# Side-chain swaps in a minibinder against a bacterial ferritin family protein

The target is a bacterial protein of the ferritin family, a group known for its helical bundle fold.

Target sequence: MAIKELDFKSIEDVFKYAIMVENRGYEFYTNAAERMTNETAKMFFNEFAEEEREHKRILAELYKSWRREGNWNESLLKEERTPGFDIHDPIIGQAIRKGLASSSFDTTAVDIAIVLEKEASAFYKEAATKVEDAELKKILNWLSTWEDDHYRYMVELNDSLREDYWHDNGFWPF

The site lies almost entirely on helices. It mixes nonpolar and aromatic residues, including Phe15, Ile19, Met20 and Tyr63, with charged ones such as Glu12, Lys16, Arg24, Glu27 and Lys56. The binder was a 65-residue miniprotein with two helices joined by an acidic loop.

Starting binder sequence: QADALAEIAEEYEEKEEELYDIYLEVLEDDDDDDDDDDDAIDDIEDLLSELYEEYIEEIEEALAQ

All structures and binding changes described here came from a computer model's assessment of predicted interfaces, and none was measured. Every swap was made in the binder, and each variant was built on and compared with the best design so far.

Variant 1. Aspartate 21 was changed to tyrosine, and predicted binding was weaker. On the binder's first helix, Asp21 had formed a salt bridge with the target's Lys16, something a neutral tyrosine cannot do. The variant could not be placed reliably on the target, so the lost charge pair is only a likely explanation. Asp21 stayed.

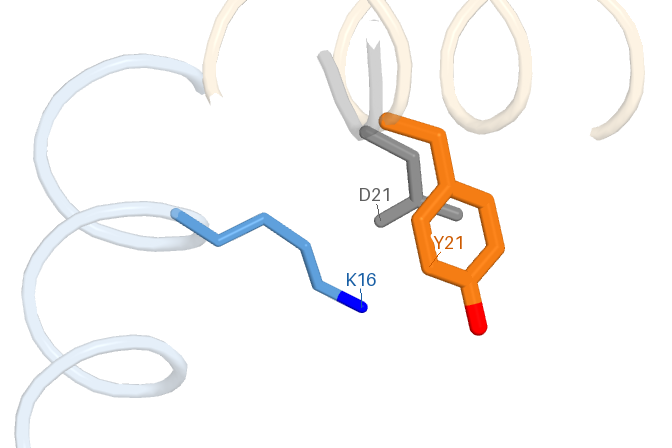
Aspartate 21 to tyrosine beside the target's Lys16, with the old side chain in gray, the new one in orange and the target in blue. Throughout, dashed lines are the polar contacts of just the one model drawn; the discussion ignores those that don't recur across predictions.

Variant 2. Swapping aspartate 32 to leucine left predicted binding essentially unchanged. This loop aspartate had paired with the target's Arg68, whereas leucine found no lasting partner. The binder's Asp30 also lost its links to the target's Lys64 and Arg68. These loop contacts apparently contributed little, as is common for exposed charges on flexible segments. The swap was not kept.

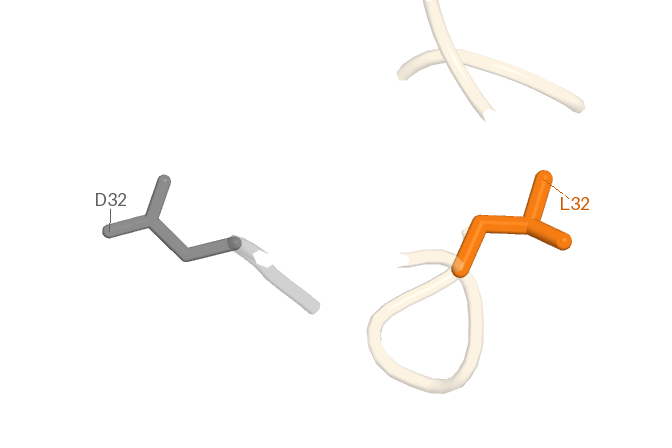
Aspartate 32 to leucine, with the old binder laid onto the new pose and no target residue near enough to draw.

Variant 3. With tyrosine 20 to lysine and glutamate 45 to aspartate, the binder was predicted to bind more weakly. On the first helix, Tyr20 had rested against the target's Lys16, Ile19, Met20 and Asn23, hydrogen bonding to the last. On the second, Glu45 had paired with the target's Lys56. No dependable pose emerged. A positive charge near the target's Lys16 is a plausible cause, but the swaps were not separated, and both were dropped.

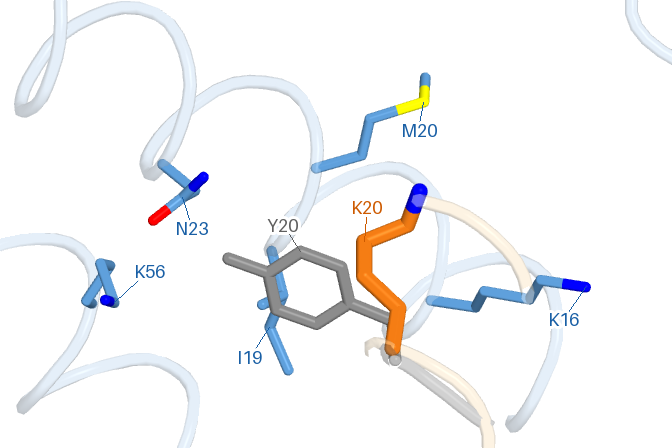
Tyrosine 20 to lysine, with the target's Lys16, Ile19, Met20, Asn23 and Lys56.

Variant 4. Glutamate 17 to glutamine, together with tyrosine 55 to tryptophan, reduced predicted binding. The binder's Glu17 had made a salt bridge with the target's Lys16 and a hydrogen bond to its Tyr17, while the binder's Tyr55 only grazed the target's Met1. Glutamine keeps the shape of glutamate but removes the charge, which may have mattered. With the pose uncertain, the bulkier tryptophan could also have been responsible. Neither was retained.

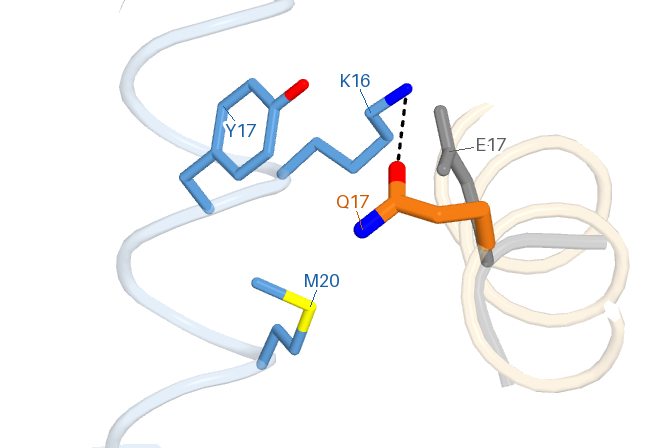
Glutamate 17 to glutamine, near the target's Lys16, Tyr17 and Met20.

Variant 5. Tyrosine 12 became tryptophan, and predicted binding stayed about the same. The tyrosine had touched the target's Met1, and the larger ring lay against its Arg24 instead. The binder's Glu17 also settled against the target's Tyr17. Trading one ring contact for another seemed to bring no net benefit, and Tyr12 remained.

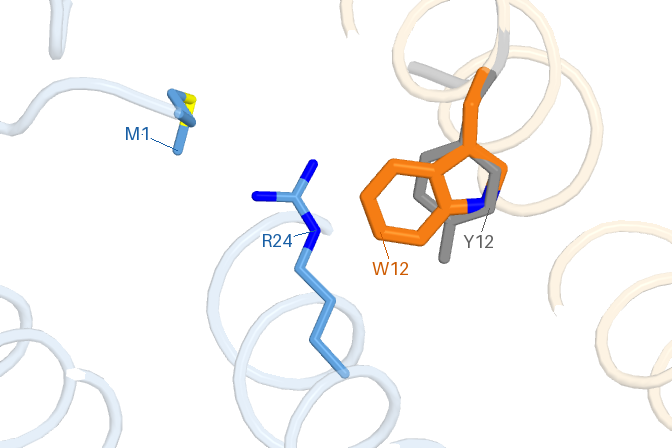
Tyrosine 12 to tryptophan, with the target's Met1 and Arg24.

Variant 6. Changing tyrosine 52 to lysine made little difference to predicted binding. From the second helix, the tyrosine had leaned on the target's Glu27 and Asn31, but lysine only brushed Glu27. The binder's Ser49 lost a backbone hydrogen bond to that glutamate, and its Glu60 lost a salt bridge with the target's Arg35. Relief of a like-charge approach between the binder's Glu53 and the target's Glu34 may have offset these losses. Tyr52 was kept.

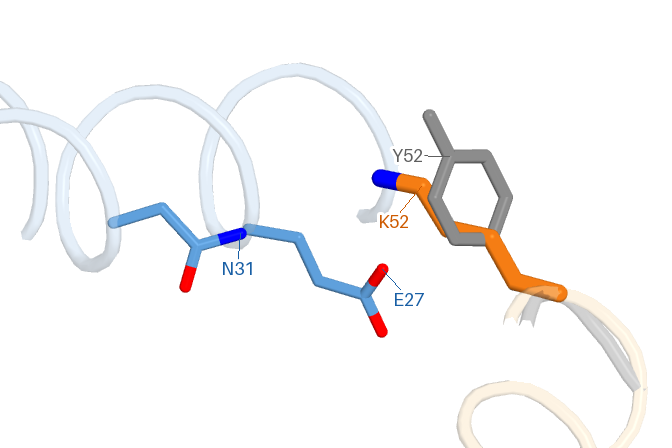
Tyrosine 52 to lysine by the target's Glu27 and Asn31, with the old binder laid onto the new pose.

Variant 7. Tyrosine 20 to arginine made predicted binding much weaker. The ring's contacts with the target's Lys16, Ile19, Met20 and Asn23 gave way to an unresolved pose. This swap came alone, so the loss belonged to position 20. As with the lysine in variant 3, a positive charge probably suited this partly greasy patch beside a target lysine poorly. It was discarded.

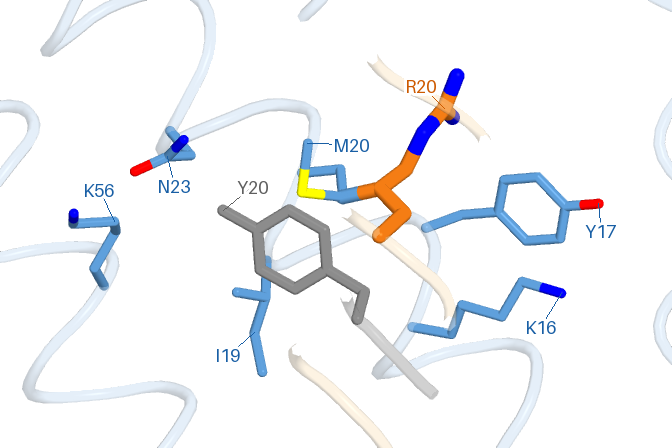
Tyrosine 20 to arginine, among the target's Lys16, Tyr17, Ile19, Met20, Asn23 and Lys56.

Variant 8. When serine 49 was swapped to phenylalanine, predicted binding was reduced. The serine, on the second helix, had hydrogen bonded to the target's Glu27. Phenylalanine has no hydroxyl and needs far more room, so it may have both removed a bond and crowded the acid. The model gave no trustworthy placement to confirm this, and Ser49 stayed.

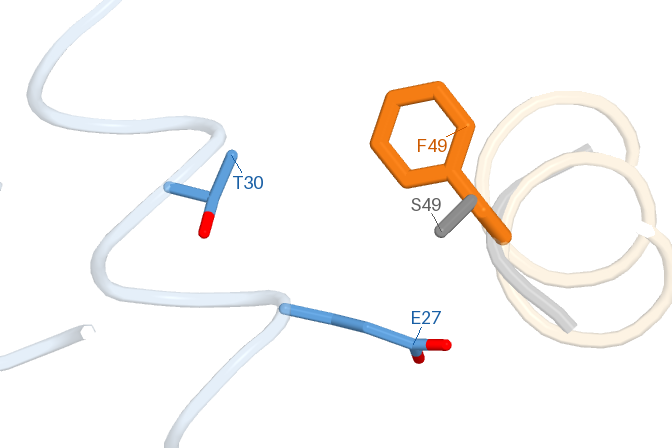
Serine 49 to phenylalanine, beside the target's Glu27 and Thr30.

Variant 9. Leucine 24 to methionine, combined with glutamate 45 to aspartate, improved predicted binding. The binder's Met24 kept the leucine's contacts with the target's Glu12, Lys16 and Tyr63 and also reached Phe15. Its Asp45 preserved the salt bridge to the target's Lys56. Elsewhere, the binder's Glu17 and Tyr23 gained packing, while its Glu28 and Asp30 lost bonds to the target's Arg67 and Arg68, respectively. A longer, flexible side chain may have filled the space at position 24 better, but neither swap was tested alone. Both entered the best design so far.

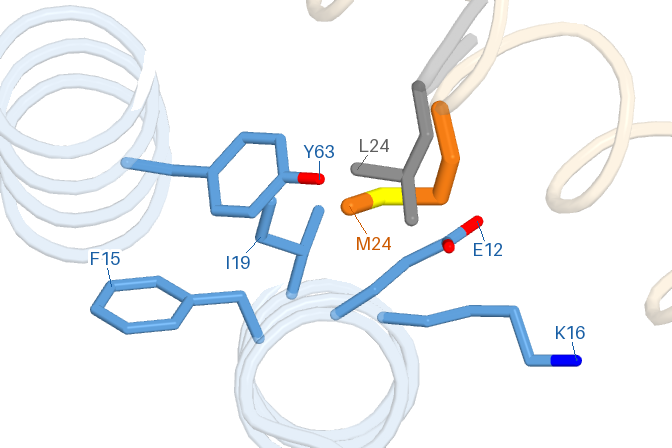
Leucine 24 to methionine, with the target's Glu12, Phe15, Lys16, Ile19 and Tyr63.

Variant 10. Carrying glutamate 16 to methionine and tyrosine 52 to leucine, this variant was predicted to bind far more weakly. The binder's Glu16 had lain against the target's Met20 and paired with its Arg24, and the binder's Tyr52 had covered the target's Glu27 and Asn31. No reliable pose was found. Since position 52 had tolerated lysine, the lost acid is the likelier cause, though leucine cannot be cleared. Both swaps were dropped.

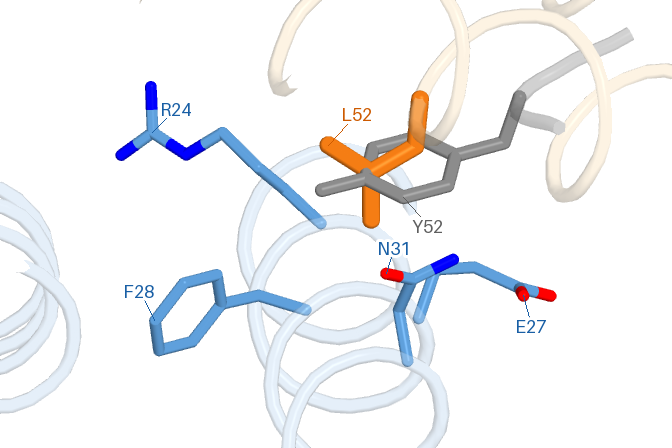
Tyrosine 52 to leucine, near the target's Arg24, Glu27, Phe28 and Asn31.

Variant 11. Glutamate 16 to tryptophan and methionine 24 to tyrosine together reduced predicted binding sharply. The first removed the acid that paired with the target's Arg24. The second put a rigid ring where methionine had fitted among the target's Glu12, Phe15, Lys16 and Tyr63. The pose was uncertain, and lost charge, crowding or both could account for the result. Neither swap was carried forward.

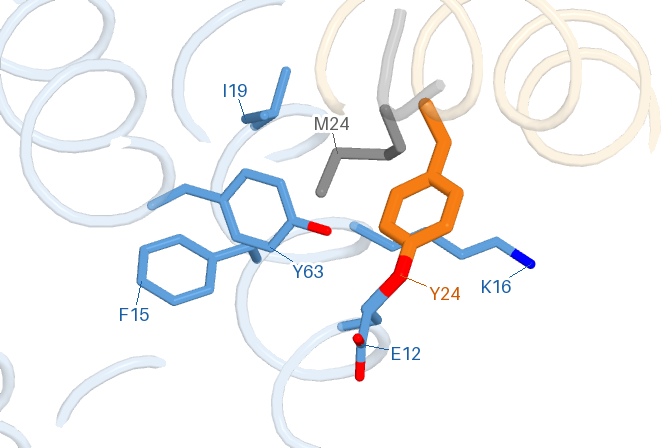
Methionine 24 to tyrosine, among the target's Glu12, Phe15, Lys16, Ile19 and Tyr63.

Variant 12. Leucine 27 was changed to glutamate, and the variant was predicted to bind more weakly. Near the end of the first helix, the leucine had nestled against the target's Ala60, Tyr63 and Lys64. Glutamate held only the Tyr63 contact and formed no salt bridge with Lys64. This spot seemed to favor nonpolar packing over a possible charge pair, and Leu27 was retained.

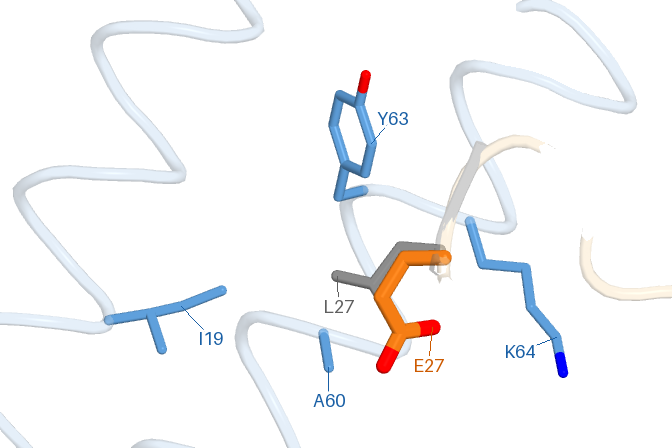
Leucine 27 to glutamate, with the target's Ile19, Ala60, Tyr63 and Lys64.

Variant 13. After tyrosine 23 to leucine and leucine 27 to tyrosine, predicted binding was weaker. The binder's Tyr23 had packed against the target's Ile19 and Lys56, whereas leucine hardly reached Ile19. The new Tyr27 kept the target's Ala60, Tyr63 and Lys64 and added Ile19. The ring at 27 may not have made up for the one lost at 23, or may itself have fitted poorly. The pair was set aside.

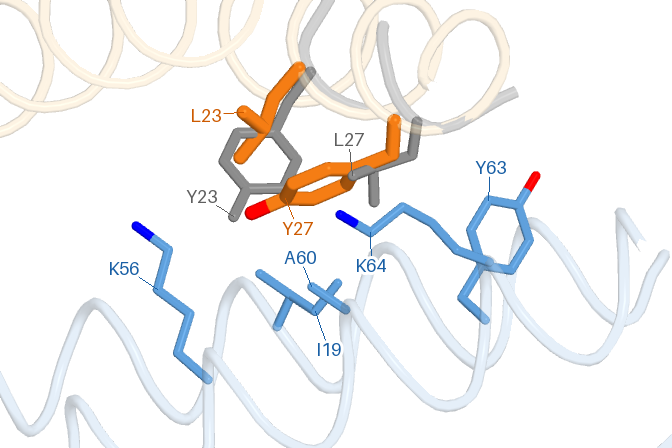
Leucine 27 to tyrosine and tyrosine 23 to leucine, with the target's Ile19, Lys56, Ala60, Tyr63 and Lys64.

Variant 14. Tyrosine 20 was swapped to leucine, and predicted binding was much stronger. Leucine still packed against the target's Lys16 and Met20 but gave up Ile19 and Asn23, including the hydrogen bond. The binder's Leu48 now met the target's Asn23, while its Glu17 and Tyr23 lost some packing. These contacts alone do not explain so large a gain. Perhaps a compact, uncharged side chain let the helices seat better than tyrosine, lysine or arginine did. Leu20 joined the best design so far.

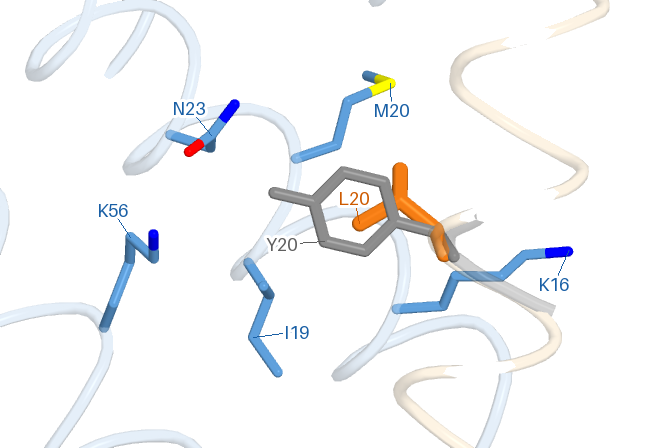
Tyrosine 20 to leucine, with the target's Lys16, Ile19, Met20, Asn23 and Lys56.

Variant 15. Leucine 20 to alanine, paired with leucine 27 to aspartate, greatly reduced predicted binding. The binder's Ala20 touched only the target's Met20, and its Asp27 had no consistent contact. Hydrogen bonds from the binder's Glu13 to the target's Met1, and from its Glu17 to the target's Tyr17, also disappeared. Removing both leucines probably stripped away too much nonpolar surface, though their shares cannot be separated. Both leucines stayed.

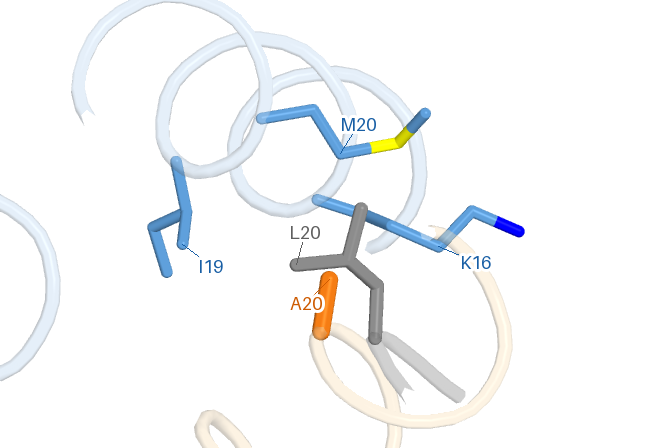
Leucine 20 to alanine, beside the target's Lys16, Ile19 and Met20.

Variant 16. Shortening glutamate 28 to aspartate left predicted binding about level. Both acids hydrogen bonded to and packed against the target's Tyr63, and both sat close to the like charge of its Glu12. Aspartate exchanged packing against the target's Arg67 for a salt bridge with it, apparently an even trade. The swap was not adopted.

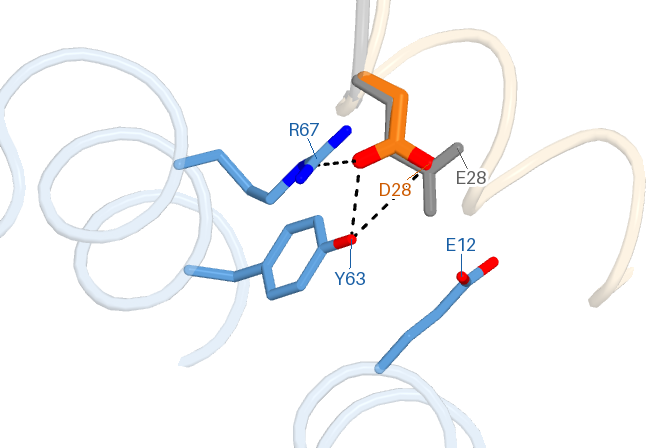
Glutamate 28 to aspartate, with the target's Glu12, Tyr63 and Arg67.

Variant 17. With glutamate 16 changed to arginine, the binder was predicted to bind much more weakly. Arginine still touched the target's Met20 and added hydrogen bonds to that residue's backbone and to Asn23. However, the salt bridge with the target's Arg24 was gone, and the binder's Leu20 and Met24 each lost some packing. Together with variants 10 and 11, this suggests that position 16 needed its negative charge more than new hydrogen bonds. Glu16 remained.

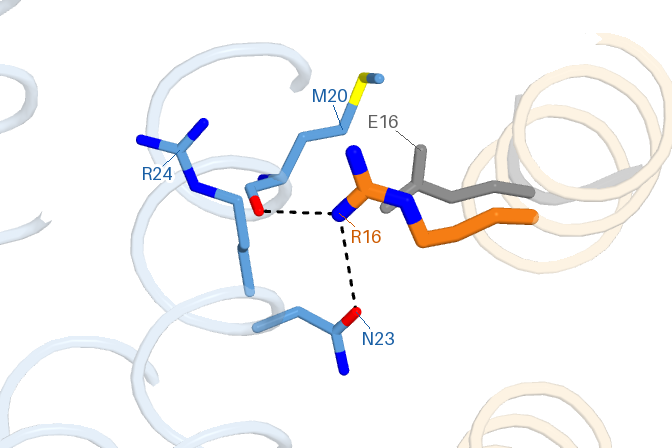
Glutamate 16 to arginine, near the target's Met20, Asn23 and Arg24.

Variant 18. Glutamate 17 to aspartate and leucine 48 to phenylalanine produced no real change in predicted binding. The binder's Asp17 kept the salt bridge to the target's Lys16 but lost the hydrogen bond to its Tyr17. On the second helix, Phe48 lay against the target's Asn23 as leucine had. Set beside variant 4, this hints that charge mattered more than length at position 17, although both variants carried a second swap. Neither change was kept.

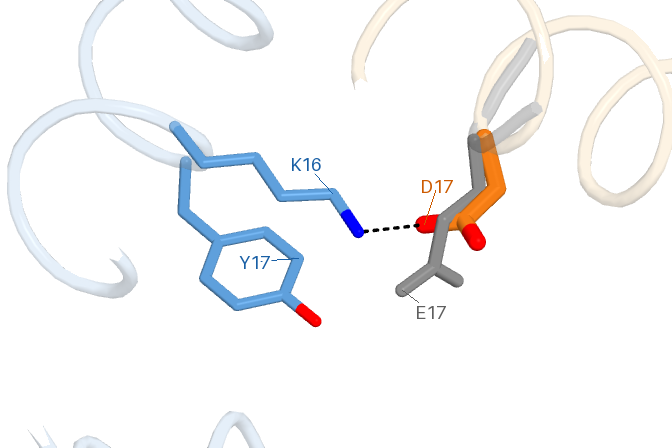
Glutamate 17 to aspartate, with the target's Lys16 and Tyr17.

Variant 19. Isoleucine 56 became leucine, and predicted binding was practically unchanged. On the second helix, isoleucine had only skimmed the target's Asn31 and Arg35, while leucine packed against Asn31. A similar nonpolar side chain against a polar neighbor presumably had little to offer, so Ile56 stayed.

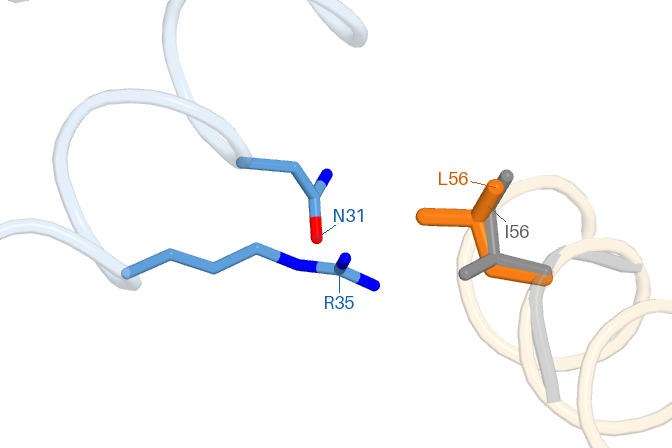
Isoleucine 56 to leucine, beside the target's Asn31 and Arg35.

The best design overall was variant 14, which carried tyrosine 20 to leucine, leucine 24 to methionine and glutamate 45 to aspartate. It was predicted to bind far more tightly than the starting design, and its interface was modelled with confidence.

Final binder sequence: QADALAEIAEEYEEKEEELLDIYMEVLEDDDDDDDDDDDAIDDIDDLLSELYEEYIEEIEEALAQ

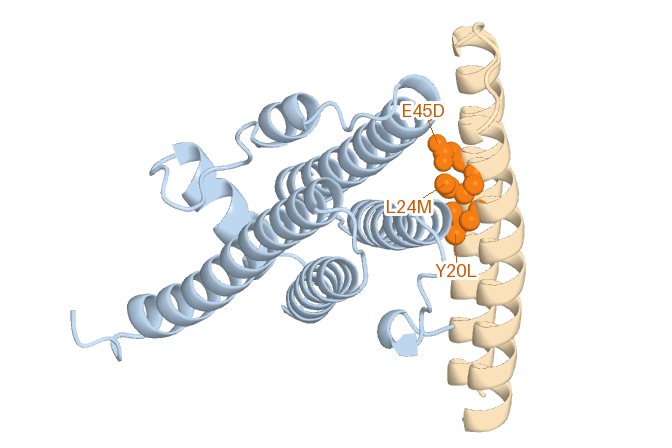
The whole final complex, with the target in pale blue, the binder in pale orange and the side chains that differ from the start as orange spheres.

For this target, the predictions favored a nonpolar stripe along the binder's first helix. That meant a medium-sized side chain at 20 against the target's Lys16 and Met20, and leucine at 27 against its Ala60, Tyr63 and Lys64. With less certainty, it also meant methionine at 24 reaching the target's Phe15 and tyrosine at 23 over its Ile19.

Around that stripe, the predictions favored acids facing the target's positive charges: the binder's Glu16 toward Arg24, its Asp21 and probably an acid at 17 toward Lys16. Every variant kept an acid at 45, which paired with the target's Lys56 in the final design. At binder position 49, small, polar serine was preferred beside the target's Glu27. Binder positions 12, 28, 32, 52 and 56 each tolerated a swap without gain. The predictions argued against positive charge at 16 or 20, an acid at 27, and bulky rings at 21 or 49. They also showed that a larger side chain touching more of the target did not necessarily make a better design.